Engineer: The target is a methyl-accepting chemotaxis protein from Acidimicrobiia, possibly just one domain: MQTPEARCSELSSMAATVDDLMRRVSGMAEESAGTDDDRVATGTRGSVSVSQELYETERSLAEAARRLITVSDALRR

The starting nanobody, numbered sequentially, is: EVQLVESGGGVVQPGGSLRLSCVASRISISSSLMAWYRQTPGNQRDWLATISSSGKTTYADSVKGRFTVSRDNAKNTVYLQMNSLRPEDTALYYCRDFGDGYWGQGTLVTVSS

The two are predicted to dock like this:
Amino acid sequence: MQTPEARCSELSSMAATVDDLMRRVSGMAEESAGTDDDRVATGTRGSVSVSQELYETERSLAEAARRLITVSDALRR
Amino acid sequence: EVQLVESGGGVVQPGGSLRLSCVASRISISSSLMAWYRQTPGNQRDWLATISSSGKTTYADSVKGRFTVSRDNAKNTVYLQMNSLRPEDTALYYCRDFGDGYWGQGTLVTVSS
Repeated sequence: MQTPEARCSELSSMAATVDDLMRRVSGMAEESAGTDDDRVATGTRGSVSVSQELYETERSLAEAARRLITVSDALRR
Repeated sequence: EVQLVESGGGVVQPGGSLRLSCVASRISISSSLMAWYRQTPGNQRDWLATISSSGKTTYADSVKGRFTVSRDNAKNTVYLQMNSLRPEDTALYYCRDFGDGYWGQGTLVTVSS
């Protein structure tokens, strides 16, 4: 069983990994935004904006990072 | 040697505003998740706000709408704008770097009449 310090350190590392994903997702969103290829069909009549979906993904990752930090800080007690 | 240095703390009246800065040296924080914490005597550090390397922010409920975290990667600096300050905001304020796990030394904020 990991020590509280080891679990705290691992959770902090995971938050940093999530942050790296956020940066990569944001970069892809910026590259797609405003281009003709930004809208992609999702079926017969639907479509999505790649940049918009990636920005929404980034928002979700930000909350995940916050929750990881919350648990890491709780274990530091 | 890597350092995070907080500044901008001071004494302010309730309802006032302060802007804190956290300047990094010997590391670039442009690719790092950064956070602000505060601590009162005898208590653990409380998380306040986080800003991702892409600029996305999250806030503790106690400071939402009053505090704003921002970053200026060209200056290797993270900021905390604190508005509508209350006596319970009196604390030592720290910034934290999650990339390499560094903490600053803190800057004191006192909110009192």

Analyst: All structures and effects here are computed, so real binding may differ.

Engineer: What is the expected affinity change for the binder variant with p.Met34Phe, p.Ser54Gly and p.Lys56Gly?

Analyst: A predicted decrease, with no reliable pose. The glycines remove Ser54's hydrogen bond to target Glu58 and Lys56's packing against target Met22 and Glu58. Met34 has no steady contact, but the swaps' effects cannot be separated.

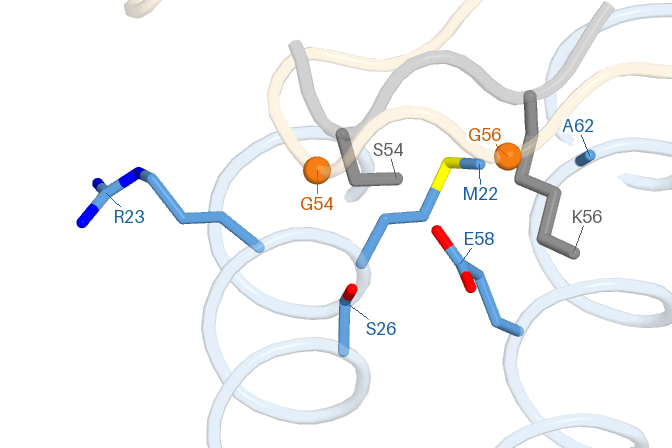
Binder swaps p.Ser54Gly and p.Lys56Gly near target Met22 and Glu58, with old side chains gray, new ones orange and target residues blue. Dashes in these pictures mark polar contacts in a single prediction; a bond that most other predictions lack is treated as absent in the text.

Engineer: Would p.Ser31Lys, p.Ser32Leu and p.Phe98Tyr leave it binding differently from the reference, our best design so far?

Analyst: Yes, more weakly, by prediction, and the pose is uncertain. In CDR1, Ser31's backbone bonds to target Arg23, which might repel lysine, and Ser32 grazes target Asp19. CDR3's Phe98 rests against target Ile69. Any swap could be responsible.

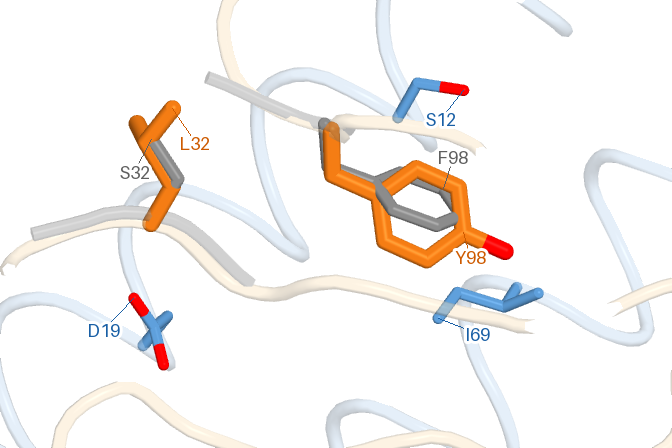
Swaps p.Phe98Tyr and p.Ser32Leu, overlaid on the reference pose, with target Asp19 and Ile69.

Engineer: How should p.Gly99Lys rank?

Analyst: Above the reference in predicted binding, so it is carried forward. This CDR3 glycine has no steady contact, and lysine only brushes target Ala16. That explains little, though positive charge may suit the nearby acidic residues.

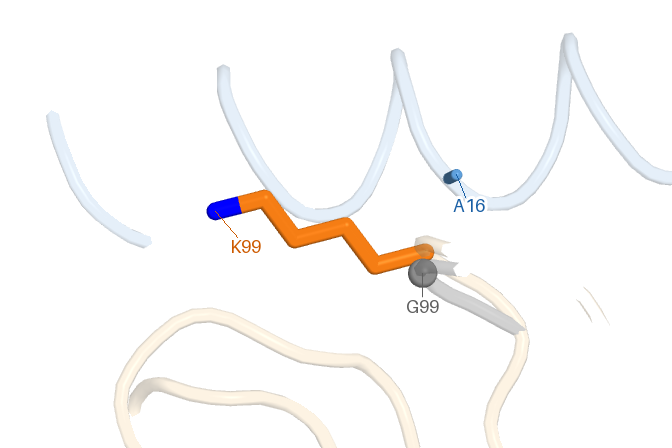
Swap p.Gly99Lys beside target Ala16.

Engineer: What affinity change is expected from p.Thr58Met?

Analyst: A predicted increase, and it joins the reference. This CDR2 threonine only skims target Arg66, while methionine lies against target Ala62, Glu63 and Arg66. Its longer, flexible side chain probably covers more of the helix.

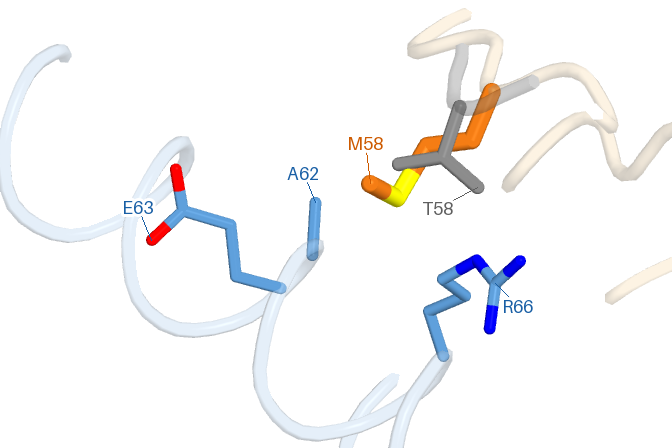
Swap p.Thr58Met with target Ala62, Glu63 and Arg66.

Engineer: Would p.Ser54Lys alter binding?

Analyst: Yes, it is predicted to bind far more weakly, without a dependable pose. Lysine might seem a natural partner for target Glu58, but serine already hydrogen-bonds there, and a long side chain may not fit.

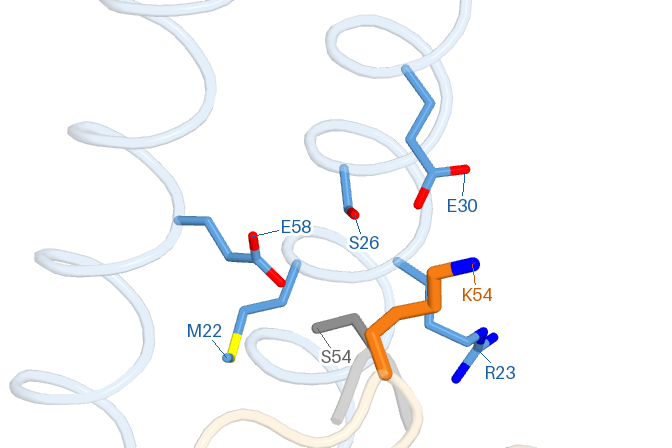
Swap p.Ser54Lys near target Arg23, Glu30 and Glu58.

Engineer: Where does p.Phe98Glu rank?

Analyst: Far below the reference in modelled binding, with no trustworthy pose. Phenylalanine gives target Ile69 a hydrophobic partner, and putting a charge there is probably costly.

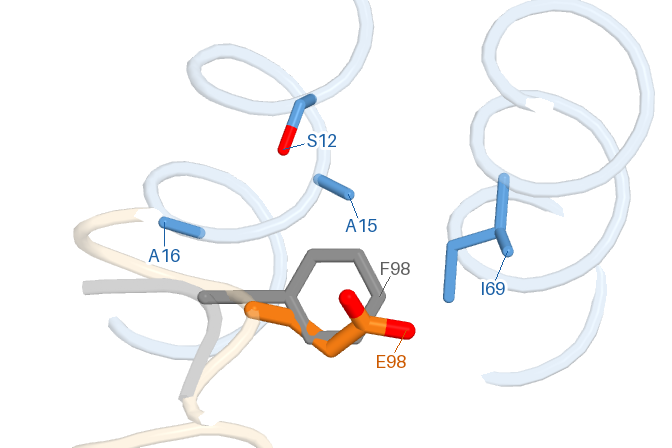
Swap p.Phe98Glu, overlaid on the reference pose, with target Ala15 and Ile69.

Engineer: What should p.Ser31Arg, p.Leu33Tyr and p.Ser53Thr do to affinity?

Analyst: A large decrease is predicted, and the pose is unresolved. All sit along one target helix: Ser31 bonds to its Arg23, Leu33 touches its Ala15 and Asp19, and Ser53 hydrogen-bonds to Asp19 and Arg23. Added bulk could disrupt any of these.

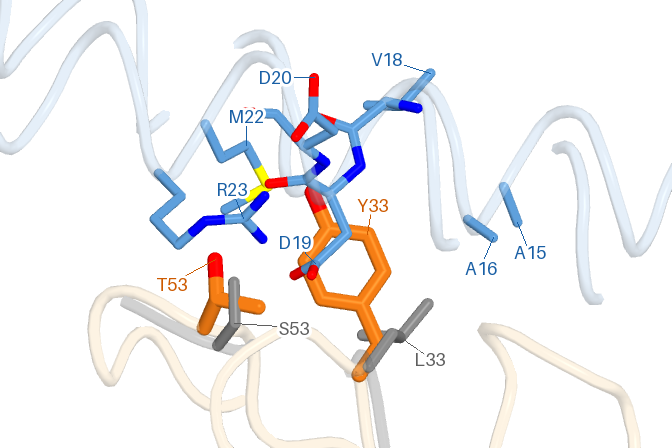
Swaps p.Leu33Tyr and p.Ser53Thr, overlaid on the reference pose, with target Ala15, Asp19 and Arg23.

Engineer: Would p.Ser53Thr alone make a difference?

Analyst: Yes, predicted binding is far weaker, again without a settled pose. Threonine keeps the hydroxyl, so its extra methyl may upset the bonding to target Asp19 and Arg23. This swap could suffice to explain the previous result.

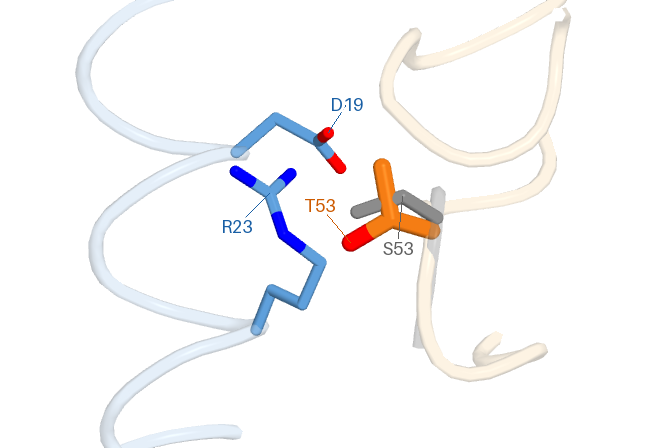
Swap p.Ser53Thr, overlaid on the reference pose, with target Asp19 and Arg23.

Engineer: How does p.Ser53Arg rank?

Analyst: Far below the reference, by prediction, with no convincing placement. Arginine could in principle pair with target Asp19, but it probably overfills serine's space and brings positive charge beside target Arg23.

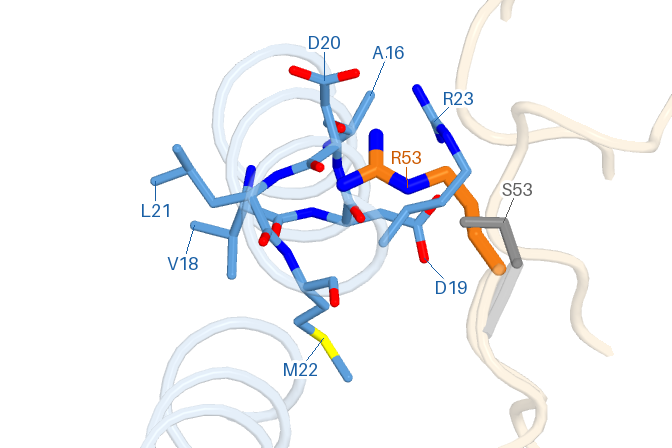
Swap p.Ser53Arg, overlaid on the reference pose, with target Asp19, Asp20 and Arg23.

Engineer: What is the expected affinity change with p.Thr50Ile, p.Lys56Arg and p.Phe98Trp?

Analyst: A predicted decrease, despite new contacts. Ile50 meets target Arg66 and Ile69, where threonine only grazed Ile69. Arg56 adds a salt bridge to target Glu58 and a bond to target Tyr55's backbone, and Trp98 reaches target Ala15 and Ser72. However, binder Leu33 loses target Ala15, and binder Arg96 loses its bond to target Ser12. The larger residues may together displace the binder.

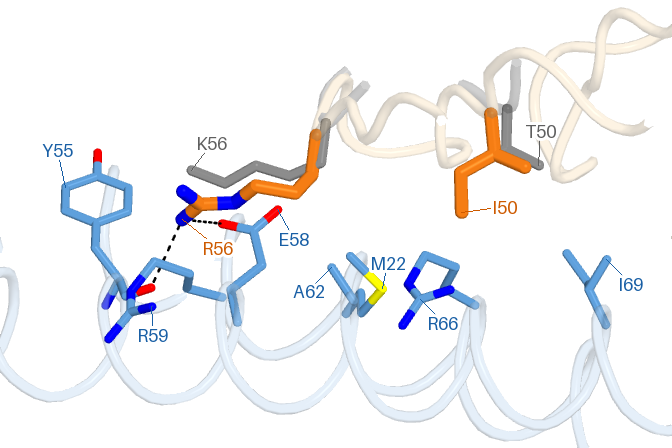
Swaps p.Lys56Arg and p.Thr50Ile with target Tyr55, Glu58, Arg66 and Ile69.

Engineer: Would p.Ser32Thr change binding?

Analyst: Yes, it is modelled as far weaker. Either residue only brushes target Asp19, but neighboring binder Ser31 loses its backbone bond to target Arg23. The branched side chain may shift CDR1.

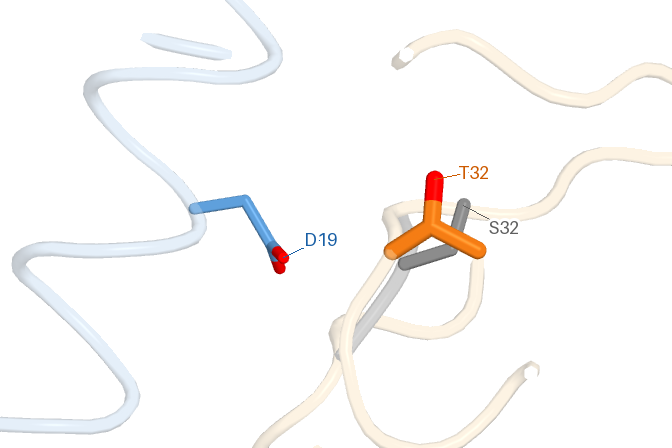
Swap p.Ser32Thr beside target Asp19.

Engineer: Where should p.Ser53Tyr rank?

Analyst: Far below the reference in predicted binding, with no reliable pose. Tyrosine's hydroxyl sits beyond a bulky ring, probably unable to reproduce serine's bonds to target Asp19 and Arg23.

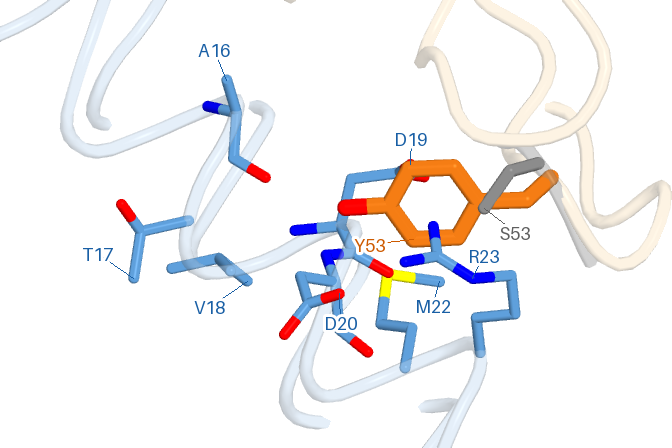
Swap p.Ser53Tyr, overlaid on the reference pose, with target Asp19, Met22 and Arg23.

Engineer: What happens to affinity with p.Ser31Leu, p.Lys56Ile and p.Gly101Asn?

Analyst: A predicted increase, and all three enter the reference. Leu31 keeps the backbone bond to target Arg23 and adds packing against it. Ile56 touches target Met22 and Glu58 as lysine did, and Asn101 grazes target Ser12, where glycine had no steady contact. Hydrophobic coverage may help, but no swap can be credited individually.

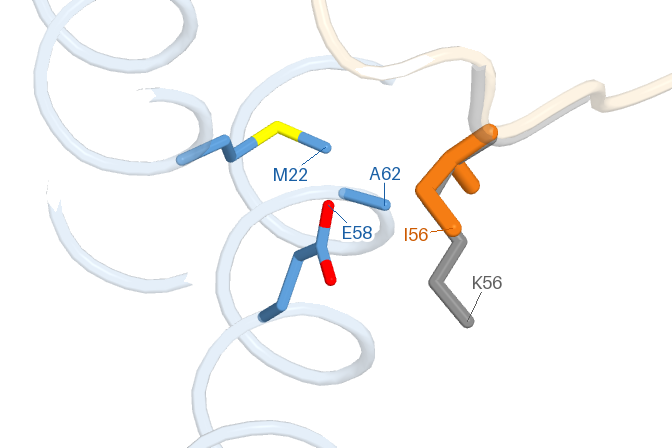
Swap p.Lys56Ile with target Met22, Glu58 and Ala62.

Engineer: Would p.Met34Phe, p.Ile56Gly and p.Met58Thr bind any differently?

Analyst: Yes, far more weakly in the prediction. Position 34 still has no steady contact, Gly56 gives up target Met22 and Glu58, and Thr58 merely skims target Arg66. Binder Leu31 also loses its bond to target Arg23, and binder Ser52 leaves Met22. Reduced CDR2 packing is a plausible cause.

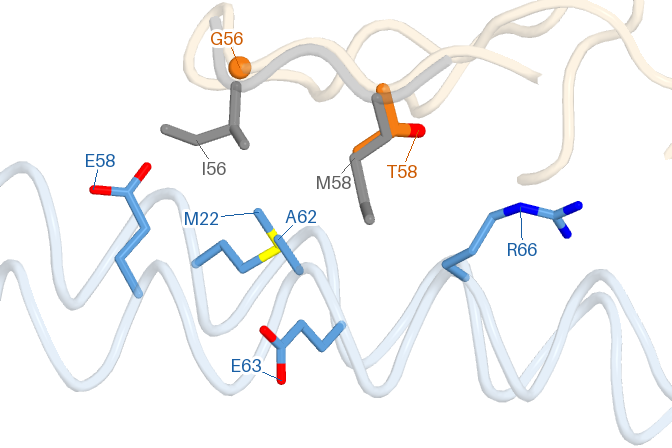
Swaps p.Met58Thr and p.Ile56Gly with target Met22, Glu58, Ala62 and Arg66.

Engineer: How does the variant with p.Ser53Arg, p.Ile56Ser and p.Phe98Ile rank?

Analyst: Far below the reference, as computed, and its pose is uncertain. Arg53 was already unfavorable alone. The smaller residues may also sacrifice Ile56's contact with target Met22 and Phe98's with target Ser12 and Ile69.

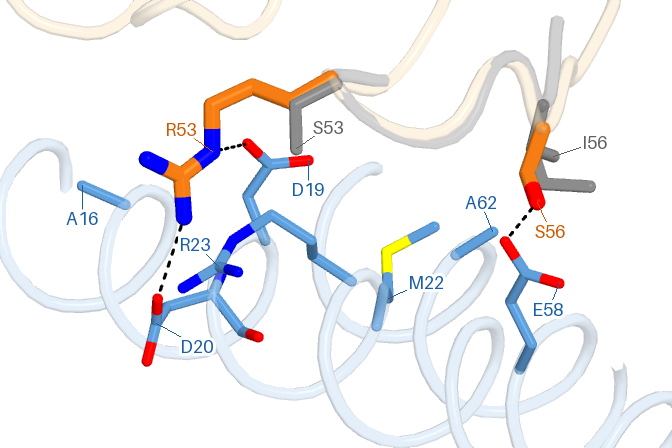
Swaps p.Ser53Arg and p.Ile56Ser with target Asp19, Met22, Arg23 and Glu58.

Engineer: What affinity change is expected from p.Ser53Tyr on the current reference?

Analyst: A large predicted decrease, with no dependable pose. The gains elsewhere apparently cannot offset replacing serine's close bonding to target Asp19 and Arg23.

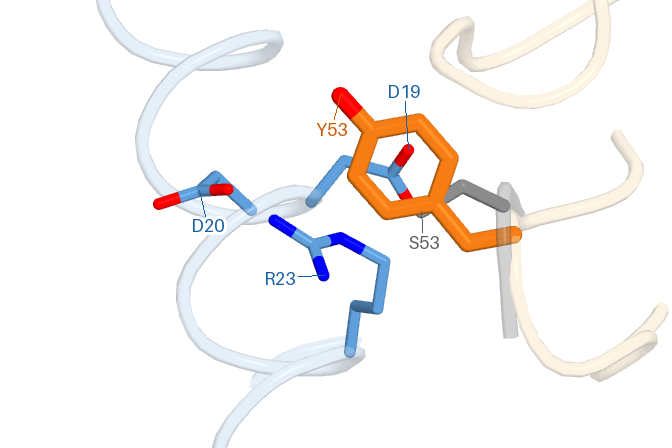
Swap p.Ser53Tyr with target Asp19, Asp20 and Arg23.

Engineer: Would p.Ile56Asn, p.Met58Val and p.Phe98Ser affect binding?

Analyst: Yes, far weaker binding is predicted, and no pose is trustworthy. Each swap shortens or makes polar a hydrophobic side chain, at target Met22, Ala62 and Ile69 respectively. Their combined loss of packing is a likely explanation.

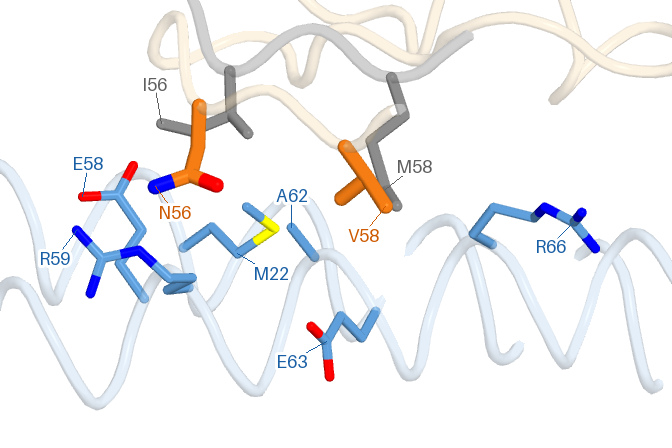
Swaps p.Ile56Asn and p.Met58Val with target Met22, Glu58, Ala62 and Arg66.

Engineer: Where do p.Ser52Thr, p.Ile56Leu and p.Arg96Ser rank together?

Analyst: Far below the reference in predicted binding, without a settled pose. The first two reshape side chains touching target Met22. The third removes a salt bridge to target Asp73, though also a possible repulsion from target Arg76. The individual effects are unknown.

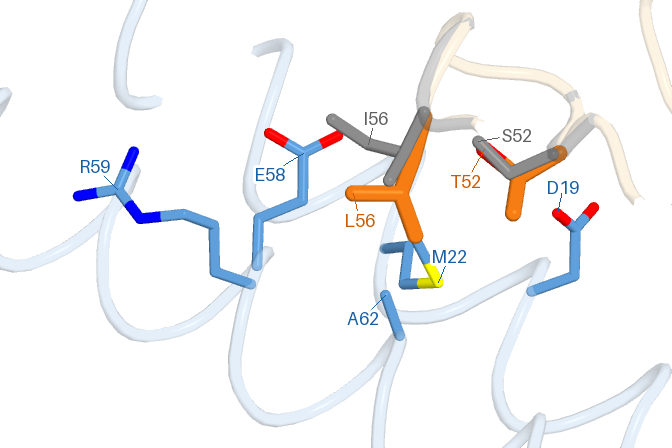
Swaps p.Ile56Leu and p.Ser52Thr, overlaid on the reference pose, with target Met22 and Glu58.

Engineer: Which design is best overall?

Analyst: The one carrying p.Ser31Leu, p.Lys56Ile, p.Thr58Met, p.Gly99Lys and p.Gly101Asn. It is predicted to bind far better than the start, with moderate confidence in the interface.

Its sequence is: EVQLVESGGGVVQPGGSLRLSCVASRISISLSLMAWYRQTPGNQRDWLATISSSGITMYADSVKGRFTVSRDNAKNTVYLQMNSLRPEDTALYYCRDFKDNYWGQGTLVTVSS

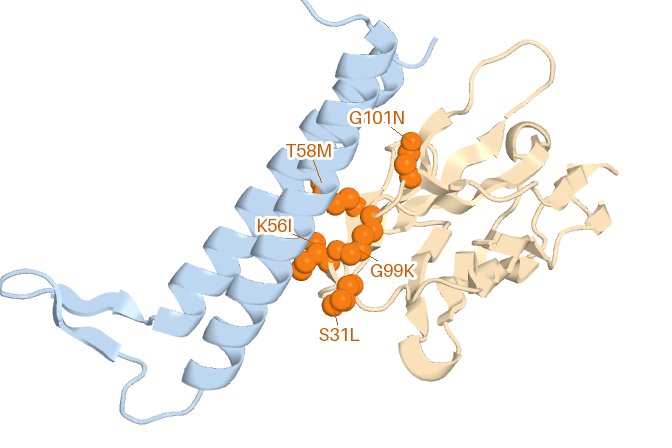
The final complex, with target pale blue, binder pale orange and side chains that differ from the start as orange spheres.

Engineer: What does this target want from a binder?

Analyst: The predictions favor small serines at binder positions 53 and 54, hydrogen-bonding to target Asp19 and Arg23, and to target Glu58, respectively. Around them, they favor hydrophobic side chains: Leu31 against target Arg23, Leu33 against Ala15 and Asp19, Ile56 against Met22, Met58 against Ala62, Glu63 and Arg66, and Phe98 against Ile69.

In the final model, binder Lys99 forms a salt bridge with target Asp20, and binder Arg96 with target Asp73. Framework Tyr37, Gln44, Trp47 and Trp103 also touch the target, though they are never varied.

The predictions argue against enlarging binder Ser32, Ser53 or Ser54, putting an acid at 98, or shrinking 56 and 58 together. Extra contacts are not enough on their own, particularly when existing ones are lost.